# Shaping a minibinder for an IrrE N-terminal-like domain

A tryptophan sits on one of the strands of the target, an IrrE N-terminal-like domain-containing protein, at a site it shares with phenylalanines and histidines. The binder has 74 residues and meets this site with a short strand and two helices.

Target sequence: MKGLSHLEEEVKKIYTKINMLTPEAIDMELMAASLKIWLHFERRPSFVFCVNDSYSMVIDKRLNKKQQWEEFGHELCHVIKHYGNQFDMHELFRELQEYQANSFMYHFCVPSFMLQKLNLPSLQSEAIKLIGDTFNVTYSFAAARLEMFRRKSFAFALYENTLKHIN

Starting binder: MIDIKISPSDPDDEDLLKLAVRIVKEHIEAEVKNSNDADERIEAAKKLEKIKMGIQAFFRKRKRKRKKRREEER

Computed backbone of the complex, before any changes:
């Protein structure tokens, strides 16, 4: 689909580089290995750290698989965008970074270039279920992502709500 | 020179320091697990100690920054 935002293009570039071009190809551990990130699971809140350009990502082991995938998307933003050592964190700047990480998380876990190829059901609840099951995210996550997707599509293409009613 | 970045960062979190050191130790040990070569084990130990000291220095540096900011707020 034409008209990808800068964020959506960035996400597409990452998936293309690691050769994961369909939802079925998505594998979090293989992705981490391809991105040269040491992936680890611990009973504590998720975080990343880097030593001599070697990134380690710790995912909260207490979370279910869908939640762990969402956390991966969030922490990956900090690996890619936030760790150039240029941030002496003022509070407002830290809040901007977390906003960016949340936005990145939604678009990374459910990429626009894959989402636009799904034939979404006309019923909203069924569309949410399909997205959640296809991309292995929680249904609340899928609902939020669908709303972002519909908002963007409104001016140029069939809106998700309209597609649900064509059935 | 060791370049260290941590997110989310509270630089005074002692548990975070210990966890980072443990994770790096485990990866280094996995690299040499099937080695009978004493030189390889010595190099792994040196690498681990260098990284451990770098992580400790990072947390000490951030603690100094936090103390400086608190003094400026007074």
């Amino acid at each position: 689909m034409k008209g990808l935002s800068h964020l959506e293009e960035e996400v597409k570039k990452i998936y293309t580089k690691i050769n994961m071009l369909t939802p079925e190809a998505i594998d979090m551990e293989l992705m981490a290995a391809s991105l040269k990130i040491w992936l680890h699971f611990e009973r504590r809140p998720s975080f990343v750290f880097c030593v001599n350009d070697s990134y380690s990502m710790v995912i909260d082991k207490r979370l279910n698989k869908k939640q762990q995938w969402e956390e991966f998307g969030h922490e990956l933003c900090h690996v890619i965008k936030h760790y150039g050592n240029q941030f002496d964190m003022h509070e407002l700047f830290r809040e901007l970074q977390e906003y960016q990480a949340n936005s990145f998380m939604y678009h990374f876990c459910v990429p626009s270039f894959m989402l636009q190829k799904l034939n979404l059901p006309s019923l909203q609840s069924e569309a949410i279920k399909l997205i959640g099951d296809t991309f292995n995210v929680t249904y609340s996550f899928a609902a939020a992502r669908l709303e972002m997707f519909r908002r963007k599509s409104f001016a140029f293409a069939l809106y998700e709500n309209t597609l649900k009613h064509i059935n | 020179m060791i370049d260290i970045k941590i997110s989310p960062s509270d630089p005074d979190d002692e548990d975070l320091l210990k966890l980072a050191v443990r994770i790096v130790k485990e990866h280094i040990e996995a690299e040499v697990k099937n080695s009978n070569d004493a030189d390889e084990r010595i190099e792994a130990a040196k690498k681990l100690e260098k990284i451990k000291m770098g992580i400790q220095a990072f947390f000490r540096k951030r603690k100094r920054k936090r103390k400086k900011r608190r003094e400026e707020e007074r």

All structures and binding effects here are computed, and none has been tested experimentally. Each mutant is made from, and compared with, the working design, the best so far. Changes always name binder residues, and the partners they touch belong to the target.

## The strand and helices

What does p.Ser7Lys/p.Ala20Trp/p.Ile55Gly do? Ser7 pairs its backbone with target Val48, hydrogen-bonds to Glu75 and touches His78. Ala20 rests on Phe49, while Ile55 has no consistent partner. The combination is predicted to be damaging, and the mutant cannot be placed reliably. Tryptophan may crowd the interface, or glycine may loosen the second helix, but the effects cannot be separated.

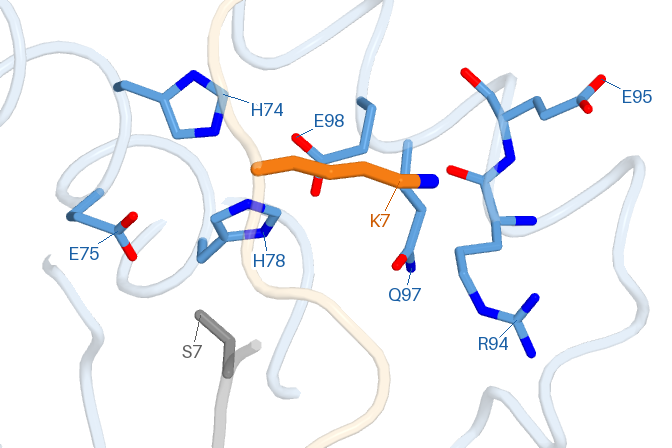
p.Ser7Lys overlaid on the earlier pose near Glu75, His78 and Glu98, with the old side chain gray, the new one orange and target residues blue. Dashes in these pictures mark polar contacts in a single prediction; the text counts only contacts that most of the models share.

How does p.Lys65Ile fare? Lys65, in the second helix, grazes target Asp88. The change is predicted to be neutral and is not kept. Isoleucine only brushes Phe87 and Asp88, so little seems to be gained or lost.

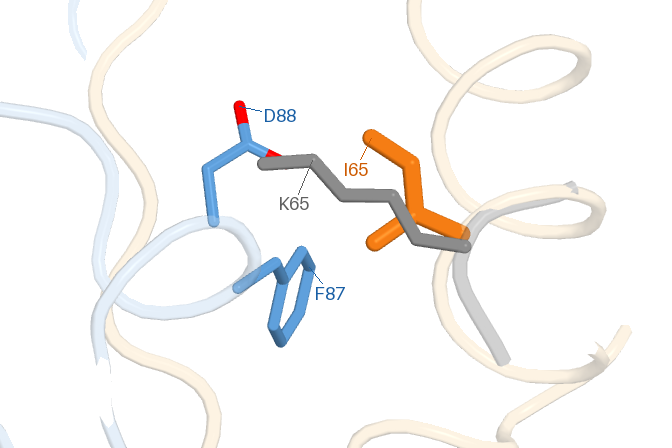
p.Lys65Ile beside target Phe87 and Asp88, with the old binder overlaid on the new pose.

What about p.Val24Leu, where the first helix leans on target Phe49? This mutant is expected to be a weaker binder. Its placement is uncertain, though leucine may simply be too long for the space.

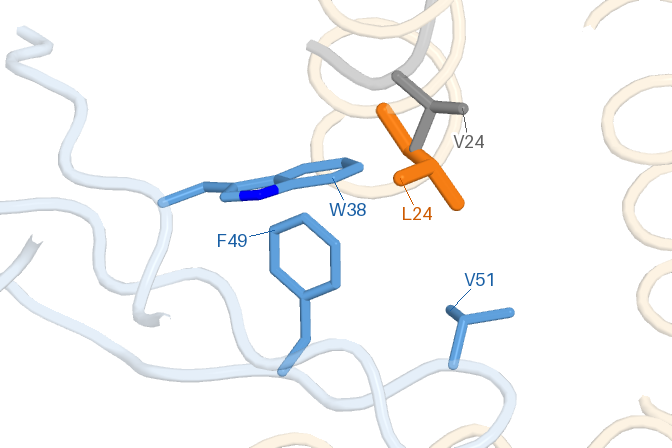
p.Val24Leu near target Trp38, Phe49 and Val51.

What follows from p.Pro8Ala? Pro8, in the loop after the strand, only skims target Ser46. The change is predicted to be advantageous, and Ala8 enters the working design. The binder shifts, bringing both Ala8 and its Ile6 against target Phe47. Removing proline's rigid ring may let the loop settle there.

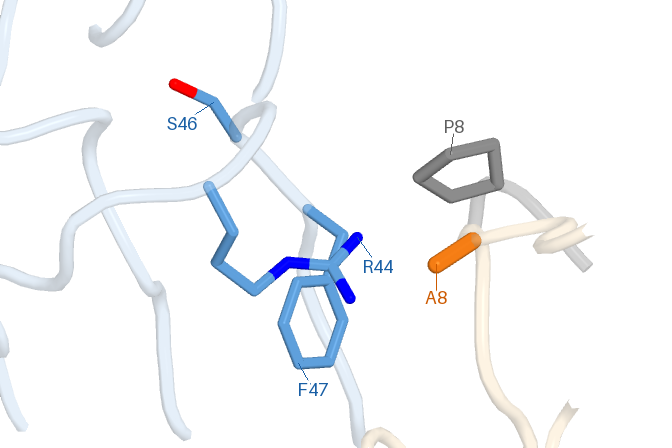
p.Pro8Ala near target Arg44, Ser46 and Phe47.

## Around the target's Phe47 and Phe49

How does p.Ala20Lys affect the helix face that rests on target Phe49? It is predicted to be severely deleterious. No dependable pose emerges, plausibly because a long, charged side chain is costly to bury against aromatic rings.

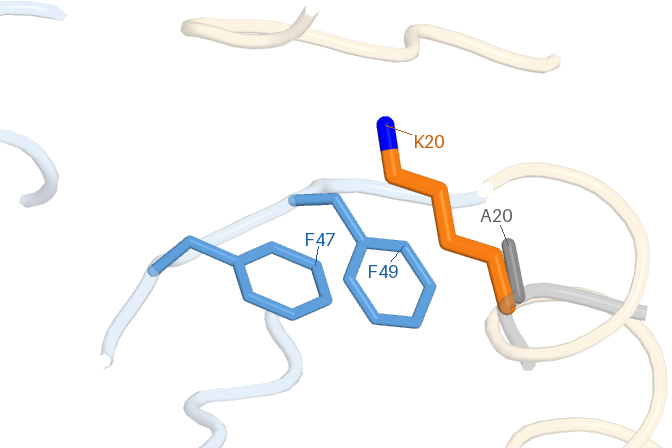
p.Ala20Lys beside target Phe47 and Phe49.

What happens with p.Ile6Val/p.Ala8Val/p.Ile23Leu? Ile6 touches target Phe47 and Phe49, Ala8 touches Phe47, and Ile23 lies against His40 and Phe49. The mutant is predicted to bind more weakly. The pose shifts, taking Val6 to target Val51 and Val8 to Phe49, while Leu23 adds Glu42 to its partners. Binder Asp3 and Lys5 lose their backbone bonds to target Asn52 and Cys50, which suggests that the strand slips out of register.

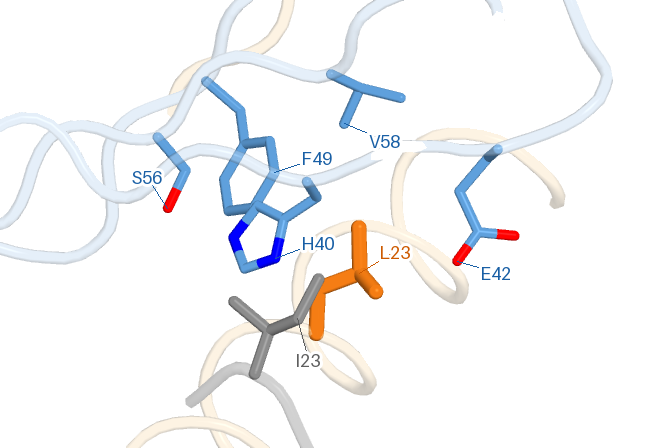
p.Ile23Leu near target His40, Glu42 and Phe49.

What is the effect of p.Leu19Lys? Leu19, in the first helix, lies against target Glu42, Arg44 and Phe47. The change is expected to hurt badly, and the mutant has no trustworthy placement. Lysine could in principle pair with Glu42, but it probably covers Phe47 poorly and brings positive charge near Arg44.

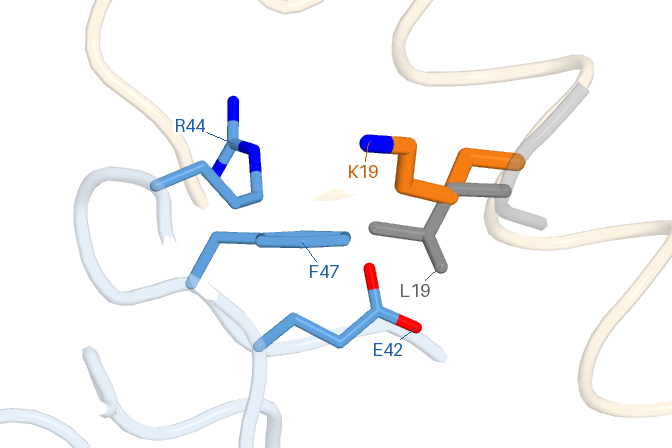
p.Leu19Lys among target Glu42, Arg44 and Phe47.

And p.Ile23Val, at the contact with target His40 and Phe49? A much weaker binder is expected. The pose is unresolved, but valine, one carbon shorter, may fail to fill the space between the rings.

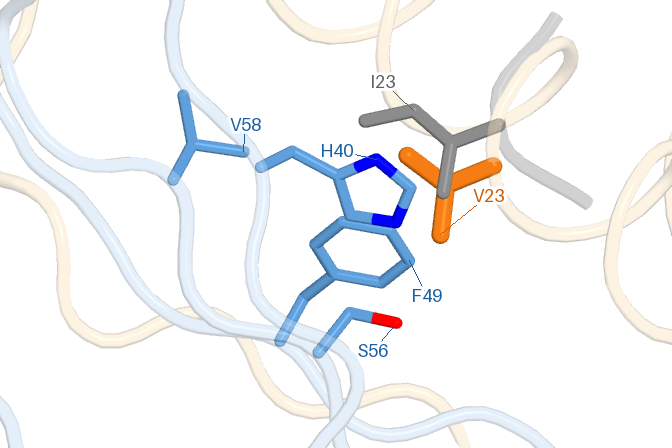
p.Ile23Val near target His40, Phe49 and Val58.

## Near the target's Asn52 and Trp38

What does p.Asp3Leu bring? Asp3, just before the strand, makes backbone hydrogen bonds with target Asn52. The change is predicted to be damaging. Those bonds survive, and binder Ile6 trades target Phe47 for Phe87, while the second helix gains contacts with target Asn85 and Phe87. The contacts offer no clear explanation.

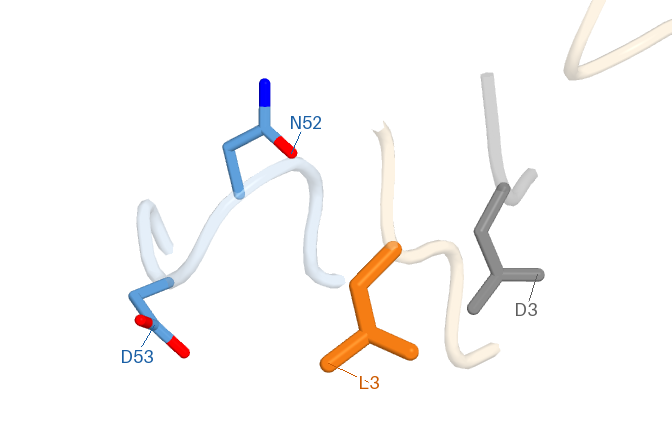
p.Asp3Leu beside target Asn52 and Asp53.

How does p.His27Asn play out, where the first helix meets target Trp38? The mutant is predicted to bind far more tightly and becomes the working design. Asn27 keeps the Trp38 contact and hydrogen-bonds to target His40 and Ser56. Binder Glu26 also bonds to His40, and binder Ile4 and Ile6 gain backbone bonds to target Asn85. The compact amide, both donor and acceptor, seems to fit this polar spot better than a ring.

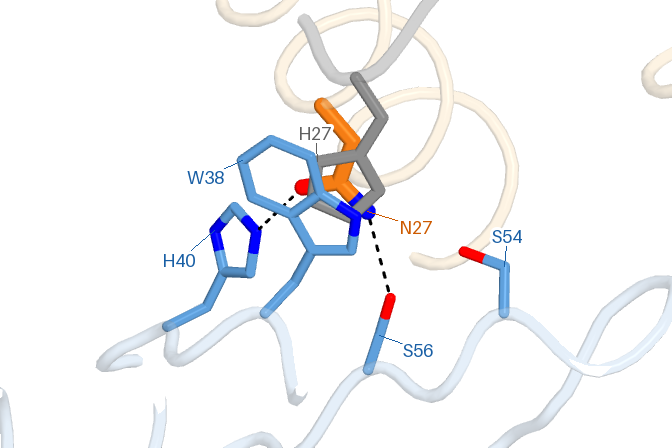
p.His27Asn among target Trp38, His40 and Ser56.

What comes of p.Asp3Asn/p.Glu31Phe/p.Arg62Phe? Asp3 bonds to target Asn52, Glu31 lies against Trp38, and Arg62 against Phe87. The set is predicted to be strongly deleterious. Asn3 and Phe62 keep the old contacts, but Phe31 hardly reaches Trp38. Binder Asp10 loses its salt bridge to target Arg44, and binder Arg66 leaves Phe87. These losses may outweigh a few new contacts elsewhere, though no single change can be blamed.

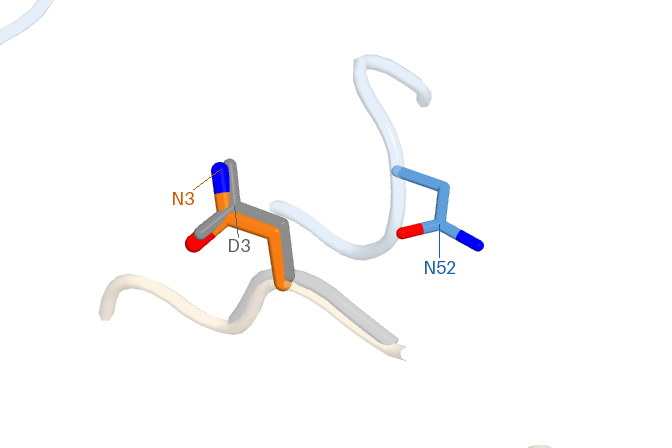
p.Asp3Asn beside target Asn52.

What of p.Asp10Leu/p.Asn27Ser/p.Arg62Lys? Asp10 forms the salt bridge with target Arg44, Asn27 engages Trp38, His40 and Ser56, and Arg62 rests on Phe87. Binding is predicted to be much weaker. Leu10 exchanges the salt bridge for contact with Phe47, Ser27 retains Trp38 and His40 but misses Ser56, and Lys62 finds no lasting partner. Any of these losses could contribute.

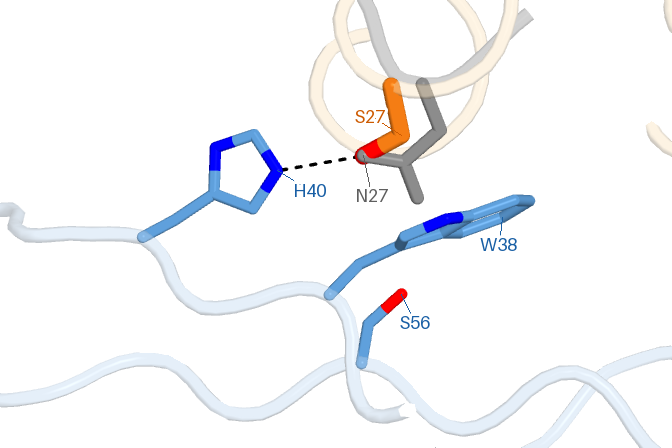
p.Asn27Ser among target Trp38, His40 and Ser56.

## The strand and its flanking surfaces

How does p.Lys5Tyr/p.Ile51Gly/p.Phe58Lys fare? Lys5 pairs its backbone with target Cys50 and touches Tyr83. In the second helix, Ile51 meets Val51 and Phe58 meets Asn85. Together the changes are expected to hurt greatly. Tyr5 touches Val48 and hydrogen-bonds to His78 and Gln97, but the Cys50 pairing goes, as do binder Asp3's bonds to Asn52. Gly51 and Lys58 make only glancing contacts. A displaced strand and lost nonpolar bulk may both matter.

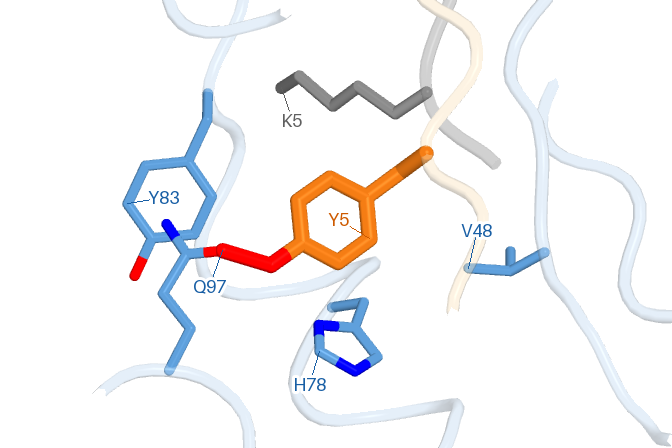
p.Lys5Tyr near target Val48, His78, Tyr83 and Gln97, with the old binder overlaid on the new pose.

What does p.Ile23Leu do alone, against target His40 and Phe49? It is predicted to be tolerated, with no clear gain, so Ile23 stays. Leucine keeps both partners, although binder Ala20 loses Phe49 and binder Glu26 loses its His40 bond. Given the valine result, size seems more important here than branching.

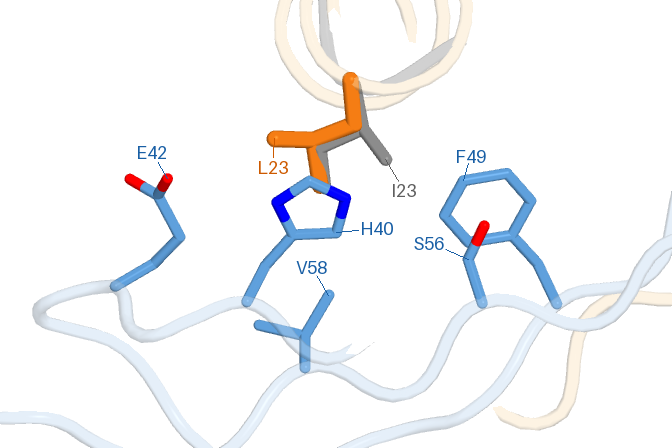
p.Ile23Leu near target His40, Phe49 and Val58.

What about p.Leu19Met, against target Glu42, Arg44 and Phe47? The predicted effect is neutral, and Leu19 remains. Methionine keeps all these partners, while other contacts come and go. Unlike lysine it is uncharged, which probably lets it stand in for leucine.

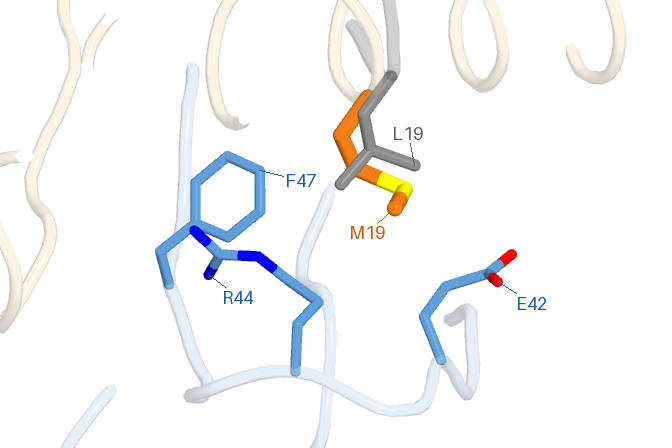
p.Leu19Met among target Glu42, Arg44 and Phe47.

What results from p.Ile4Val/p.Ser7Arg/p.Ala20Val? Ile4 makes a backbone bond to target Asn85, Ser7 hydrogen-bonds to Val48's backbone, and Ala20 rests on Phe49. The combination is predicted to be beneficial and is carried forward. Val4 only grazes Cys50 and Asn85, while Val20 covers both Phe47 and Phe49. Arg7 keeps the backbone pairing, touches Gln86, hydrogen-bonds to His78 and Gln97, and forms a salt bridge with Glu98. Arginine's reach and valine's modest nonpolar bulk are both plausible contributors, but neither is tested alone.

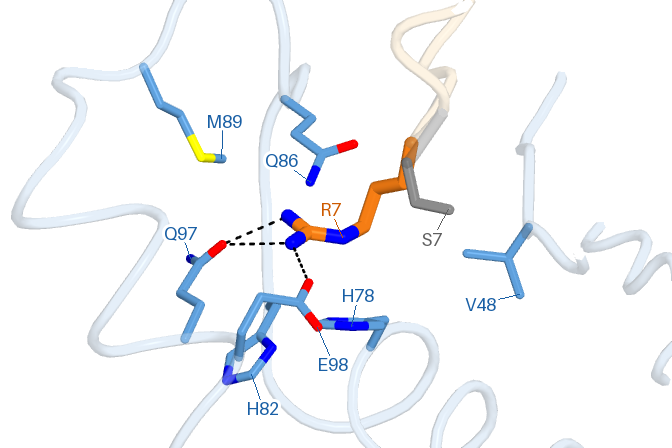
p.Ser7Arg near target Val48, His78, Gln86, Gln97 and Glu98.

## What the target asks of a binder

The best design carries p.Ile4Val/p.Ser7Arg/p.Pro8Ala/p.Ala20Val/p.His27Asn. Its interface is modeled with confidence, and it is predicted to bind far more tightly than the starting binder.

Final binder: MIDVKIRASDPDDEDLLKLVVRIVKENIEAEVKNSNDADERIEAAKKLEKIKMGIQAFFRKRKRKRKKRREEER

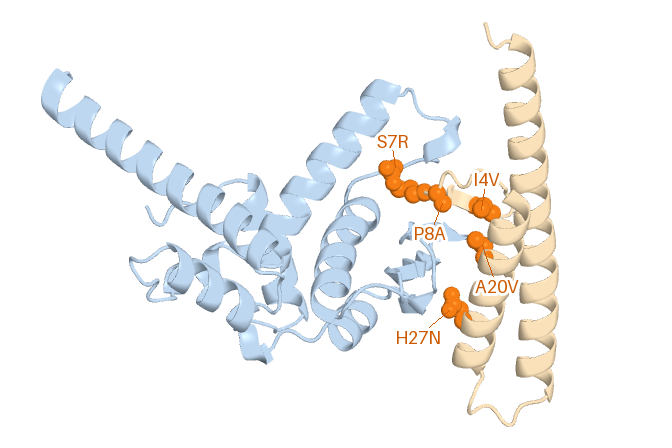
The final complex, with the target pale blue, the binder pale orange and side chains that differ from the start as orange spheres.

The predictions favor a binder strand held in register, with positions 3, 5 and 7 bonded through their backbones to target Asn52, Cys50 and Val48. Over target Phe47 and Phe49, they favor closely fitted nonpolar side chains: isoleucine at 6, alanine at 8, leucine or methionine at 19, alanine or valine at 20, isoleucine or leucine at 23, and valine at 24.

Around that patch, the clearest preference is for asparagine at 27, beside target Trp38, His40 and Ser56. Arginine at 7 reaching target Glu98, aspartate at 10 facing Arg44, and second-helix contacts with Val51, Asn85 and Phe87 also feature in the best design, though their support comes from combined changes.

The predictions disfavor lysine at 19 or 20, the shorter valine at 23, leucine at 3 or 24, proline at 8, and combinations that break the strand's pairing with the target.